Interviewer: What chemical problem does this site pose?

Designer: The target, an archaeal CBS domain-containing protein, presents greasy helical surfaces bordered by charged side chains and loops. A binder must cover the grease while accommodating that polar rim. Nothing here has been made or tested; structures and binding effects alike are predictions.

Interviewer: The target sequence is: MRARVPVMEIMSRTPVTVSPDDTVDRAAATMRTRDIGSLIVVEGGKPSGIVTERDIVTKVAASNLVPSTIKVRDIMSAPVVAIHSQEEVAEAARVMSDRKIRRLAVVDDGKLIGVITENDIVRIWPHLIEVTREYARLGLDEDVRGIEGHCEACGVYSTSLVLDKKLLVCPDCRGG

The starting minibinder, our first template, is: QSSSSLELVLRILRSFAETGDFRIFLKMFRRNYEEQNGDDDDDDEYDEEVRPILALFAFLRRRSR

Modelled complex:
Amino acid sequence: MRARVPVMEIMSRTPVTVSPDDTVDRAAATMRTRDIGSLIVVEGGKPSGIVTERDIVTKVAASNLVPSTIKVRDIMSAPVVAIHSQEEVAEAARVMSDRKIRRLAVVDDGKLIGVITENDIVRIWPHLIEVTREYARLGLDEDVRGIEGHCEACGVYSTSLVLDKKLLVCPDCRGG
Amino acid sequence: QSSSSLELVLRILRSFAETGDFRIFLKMFRRNYEEQNGDDDDDDEYDEEVRPILALFAFLRRRSR
Repeated sequence: MRARVPVMEIMSRTPVTVSPDDTVDRAAATMRTRDIGSLIVVEGGKPSGIVTERDIVTKVAASNLVPSTIKVRDIMSAPVVAIHSQEEVAEAARVMSDRKIRRLAVVDDGKLIGVITENDIVRIWPHLIEVTREYARLGLDEDVRGIEGHCEACGVYSTSLVLDKKLLVCPDCRGG
Repeated sequence: QSSSSLELVLRILRSFAETGDFRIFLKMFRRNYEEQNGDDDDDDEYDEEVRPILALFAFLRRRSR
């Protein structure tokens, strides 16, 4: 069965990488020069971890450590969480949510071929606004009773979640 | 801007609607929105922006069954 939107359609195809033996100041310089917030750590041709701006802030700067004395392997997240390029974008989103991460390495047959990020998925949002204005002219019903899940206020499962102050809540918690 | 961009957007939305993962997508959007816009004094603006997307989402879900 063919995936509706495979990861490879929206992923970044030329992941920027770093060695685990590189120092953090060099990794930070690469992030600045390439204007990116994370690097895939590659050792022996294989993806072994991910290092992010947040790792540098929380594990180096916040501890007042000198970045040139710290190696990427000492602060990176390992092992790398990966997904196949033919998996659906929705599955990538589920993995990110379950693992509480915002990036996945895209790996086919052990080879790093890309990176998919939360931002890659959500950057479609401005286009959705345009689409919804066209559908609003057609009188779309704002009833979202088909939205189901656990209420973000009380935790109770509901088939009738509604949007209230950025949260999807059950009818009993609306307004409250 | 192009019709192919809109097609990709609709395909992504349908994928989330059909799998029931739309809450995951909305949580990702909420986090991104707050990071770009900062302070949460704009709850009403967020709700106004998101509500039509939820309506479109529900519409696409009903059509897919």

Is binding tighter or looser after the binder swaps S15Y+R61N?

Designer: Much looser, by prediction. S15, in the first helix, hydrogen-bonds to target E88, while R61, in the third, only grazes the target. Tyrosine may be too bulky to replace serine, but the variant has no reliable pose, and neither swap is isolated.

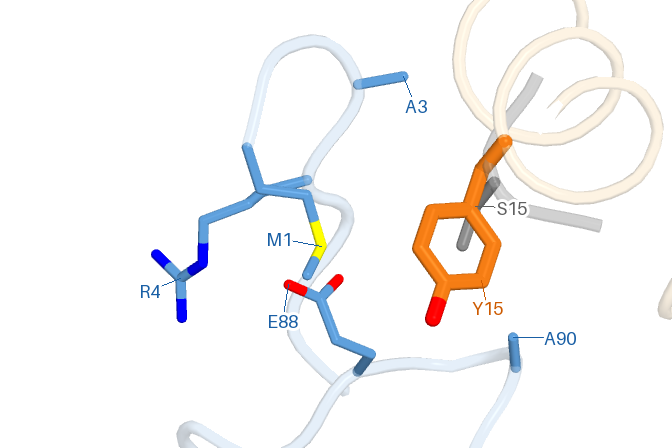
S15Y near target R4, E88 and A90, with the old side chain gray, the new orange and target residues blue. Throughout, dashed lines are the polar contacts of just the one model drawn; only those that persist from model to model count as bonds in the text.

Interviewer: What happens to affinity with F25T+I53K+F59Y?

Designer: Predicted affinity falls. F25, in the second helix, rests against target I121, I124 and L128; I53 meets target W125, L128 and T132; F59 meets target Y135 and L140. The new pose is uncertain, but making these greasy contacts more polar plausibly costs binding.

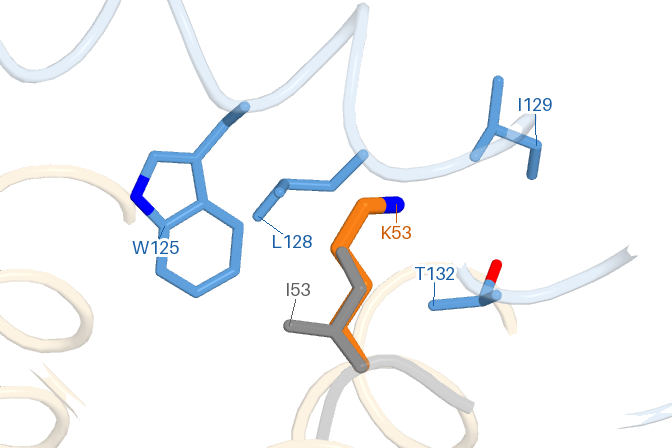
I53K near target W125, L128, I129 and T132.

Interviewer: Which way does S2P+N32Q+D41E shift affinity?

Designer: Neither way; it is likely unchanged. Binder loop positions 2 and 41 make no lasting contact before or after. The longer Q32 keeps target V122 and reaches N119, without evident benefit.

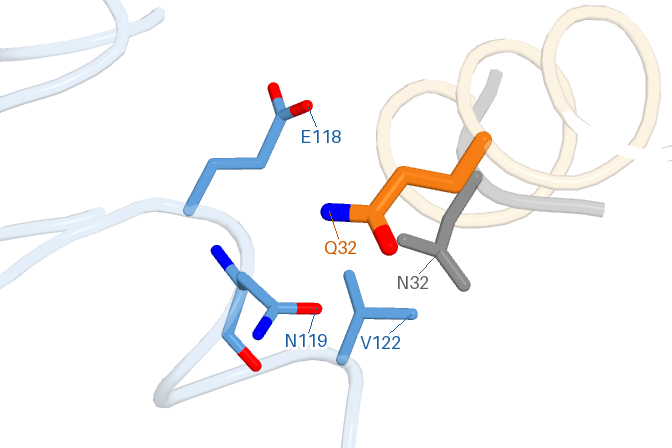
N32Q near target E118, N119 and V122.

Interviewer: Does E18Y+E35W+Y46Q weaken or strengthen the grip?

Designer: It weakens it in the model. E18 has no stable partner, but E35 forms a salt bridge with target R102, and Y46 lies against target K166. Tryptophan cannot keep that bridge, which may matter, though the variant's placement is too uncertain to say.

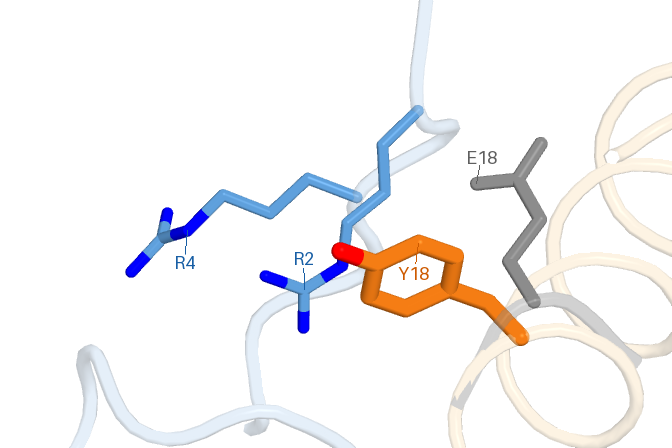
E18Y near target R2 and R4.

Interviewer: Tighter or looser after K27R+D41E?

Designer: Neither, really, as predicted. Binder position 27 keeps its charge and goes from brushing target E152 to brushing S97 too. Position 41 still has no partner.

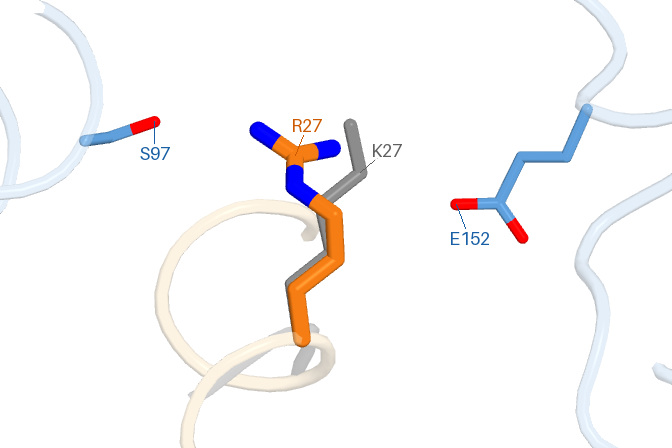
K27R near target S97 and E152.

Interviewer: How does affinity respond to F22D+E34D+L56I?

Designer: Computed affinity rises, and this becomes the template. D22 gives up phenylalanine's contact with target I147, D34 keeps the salt bridge to target K166, and I56 still meets target V131 and Y135. Elsewhere, binder D21 pairs with target R94, binder N32 hydrogen-bonds to target N119, and binder F16 reaches target V89. The gain may come from this resettling, but no single swap can claim it.

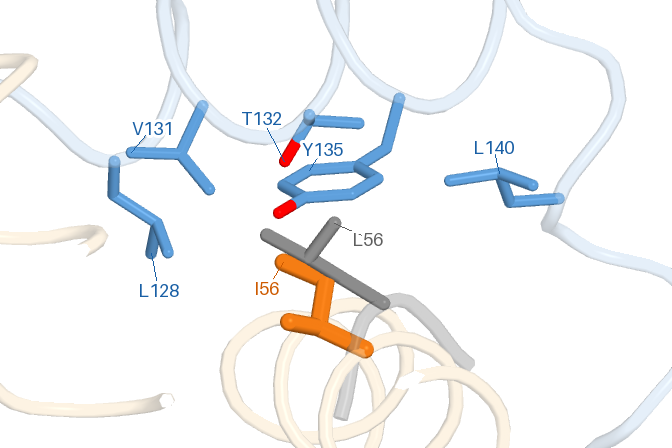
L56I near target L128, V131, T132 and Y135.

Interviewer: Predict the direction for V9Q+R61Y.

Designer: Affinity likely stays level. V9, in the first helix, contacts target I124 and H127. Glutamine instead meets W125 and L128 and hydrogen-bonds to the R123 backbone, while Y61 bonds to target E148. Losses elsewhere, including binder F29 against target W125, may offset these bonds.

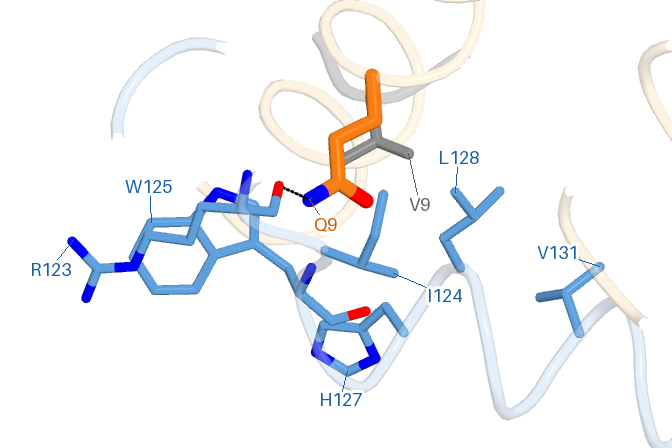
V9Q near target R123, I124, W125, H127 and L128.

Interviewer: What does R11L+Y33F do to the grip?

Designer: It is predicted to weaken. R11 forms a salt bridge with target E9, hydrogen-bonds to the R4 backbone and leans on V5. Leucine can make neither polar bond and merely skims A3 and V5. F33 also loses tyrosine's contact with target W125, so either swap could be responsible.

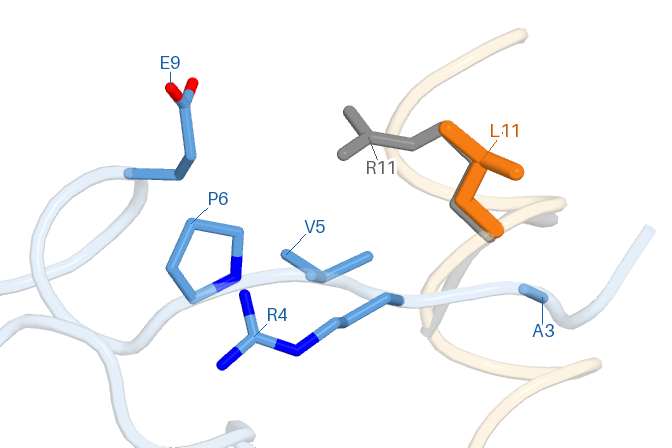
R11L near target A3, R4, V5 and E9.

Interviewer: Tighter or looser with M28V?

Designer: Looser, by prediction. From the second helix, M28 reaches target A93, E118 and I121. Valine keeps E118 and finds V122 but loses A93 and I121, and binder I24 slips off target S97. This lone swap suggests the hollow suits methionine's flexible length better than a short, branched side chain.

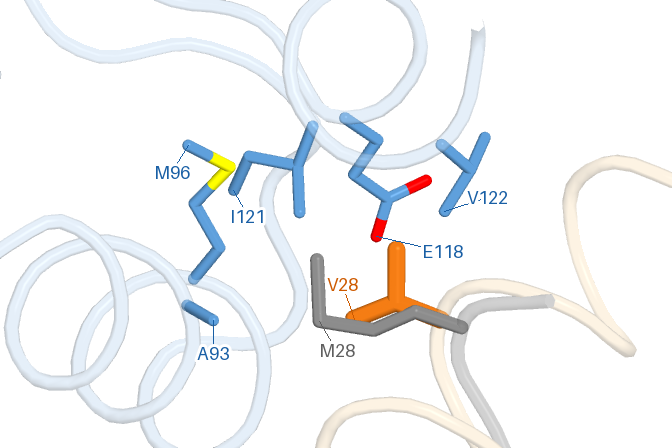
M28V near target A93, E118, I121 and V122.

Interviewer: What happens to affinity with S3P+S4H?

Designer: Predicted affinity rises, making this the template. Neither serine in the binder's opening loop holds the target. Now P3 rests on target P126, while H4 lies against target I10 and R123 and hydrogen-bonds with D120 and H127. Proline may stiffen the loop while histidine anchors it, though their contributions cannot be separated.

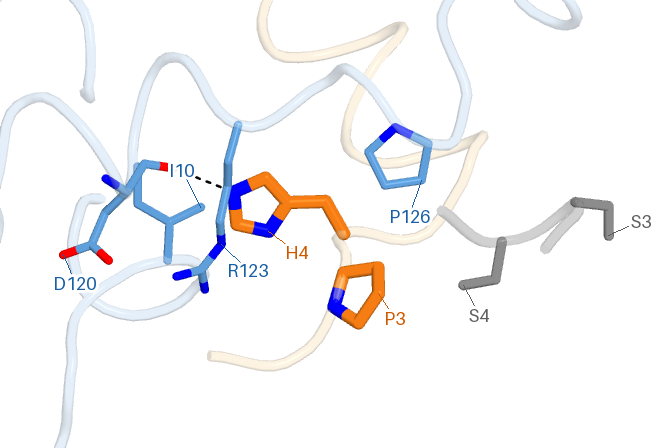
S4H and S3P near target I10, D120, R123 and P126, with the old binder laid onto the new pose.

Interviewer: Which way does Q1Y+F16Y+R31H move affinity?

Designer: Likely far downward, with no dependable pose. Q1 hardly reaches the target, but F16 nestles among target V89, A90, A93 and I121, and R31 pairs with target E118, despite the nearby positive R102. Burying a hydroxyl or losing that salt bridge could each hurt.

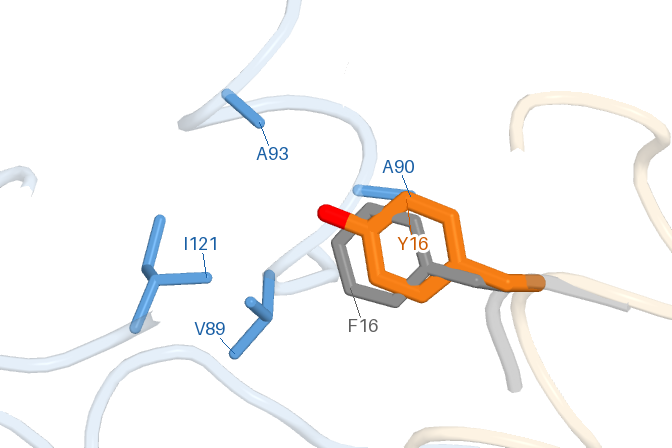
F16Y near target V89, A90, A93 and I121.

Interviewer: Does T19W+Y46Q strengthen or weaken the grip?

Designer: It weakens the modelled grip. W19 keeps threonine's contact with target A90 and adds E88, while Q46 loses a faint touch on target K166. Binder P3 leaves target P126, and binder R23 leaves target H150 and L168. Tryptophan's bulk may displace the binder, but Y46Q appears in an earlier weaker variant too.

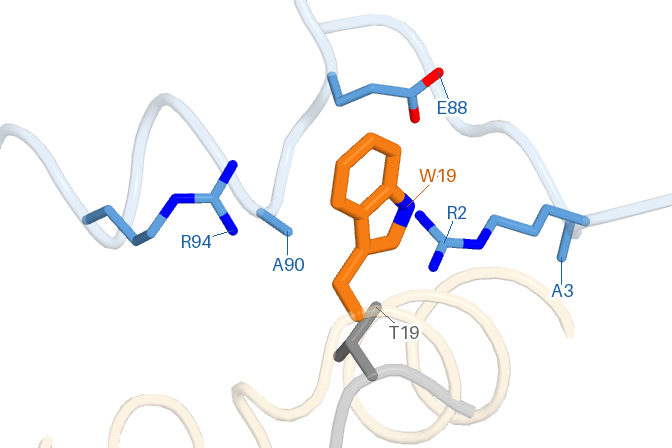
T19W near target E88, A90 and R94.

Interviewer: Tighter or looser after V9T?

Designer: Tighter, by prediction, so it becomes the template. Valine touches target I124, H127 and V131. Threonine keeps I124, meets W125 and L128, and hydrogen-bonds to the W125 backbone. It probably succeeds by adding a hydroxyl within valine's shape. Glutamine also found a backbone partner here, without net gain alongside R61Y, so size and geometry may matter as well as polarity.

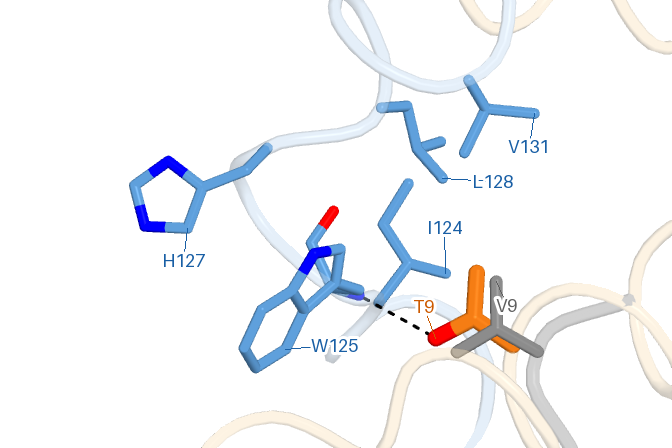
V9T near target I124, W125, H127, L128 and V131.

Interviewer: How does affinity fare with L6F+A58G+R62K?

Designer: Computed affinity falls. F6 keeps target W125 and V131 and adds L128. However, K62 loses arginine's hydrogen bond to the target D141 backbone, G58 loses a light touch on target V144, and binder A55 and I56 leave target T132. Glycine may also loosen the third helix; the blame stays unassigned.

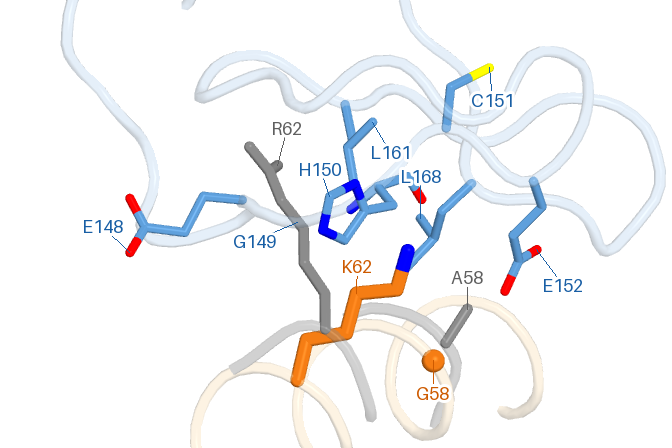
R62K and A58G with target E148, H150, E152 and L168, the old binder laid onto the new pose.

Interviewer: And the direction for D41E+A58S+R61K?

Designer: Neither; affinity is likely unchanged. S58 gains a hydrogen bond to the target R145 backbone, but binder N32 loses its bond to target N119, perhaps cancelling the benefit. K61 remains peripheral, like arginine, and E41 unengaged. The template stays.

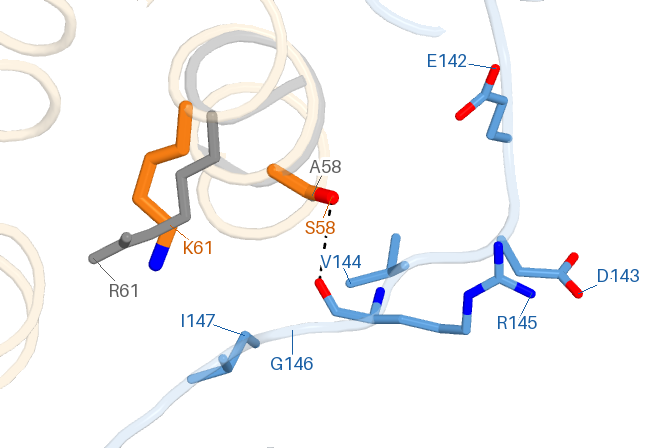
R61K and A58S near target V144, R145, G146 and I147.

Interviewer: Which design is best overall?

Designer: The one carrying S3P+S4H+V9T+F22D+E34D+L56I. Its predicted binding is far better than the start's, with a confidently modelled interface: QSPHSLELTLRILRSFAETGDDRIFLKMFRRNYDEQNGDDDDDDEYDEEVRPILAIFAFLRRRSR

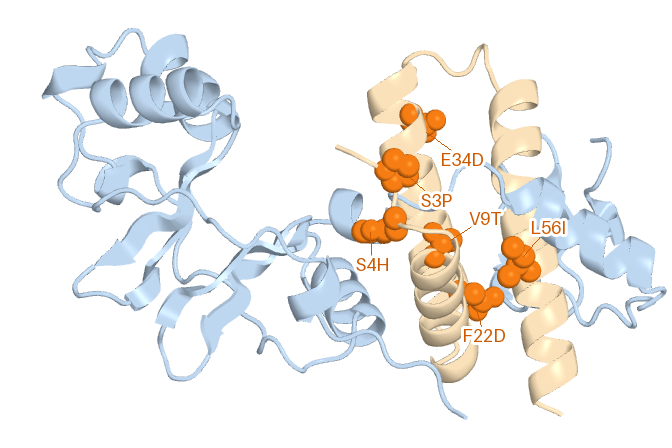
The final complex, with the target pale blue, the binder pale orange and side chains that differ from the start as orange spheres.

Interviewer: What does this target want from a binder?

Designer: The predictions favor a hydrophobic center, with binder F16, I24, F25 and M28 covering the target surface around A93 and I121, and binder I53, I56 and F59 following the target from I124 to L140. The clearest single preferences are a long, flexible side chain at binder position 28 and a compact hydrogen-bonding one at 9. P3 with H4 engages the opening loop.

Around the rim, they favor complementary charges: binder R11, D21, R31, D34 and E35 facing target E9, R94, E118, K166 and R102, respectively. Binder positions 27 and 41 tolerate conservative swaps.

Avoid shortening M28 to valine. More tentatively, since those swaps come in groups, avoid polar groups on the central greasy residues, bulky rings at binder positions 15 and 19, and giving up salt bridges or R62's backbone bond.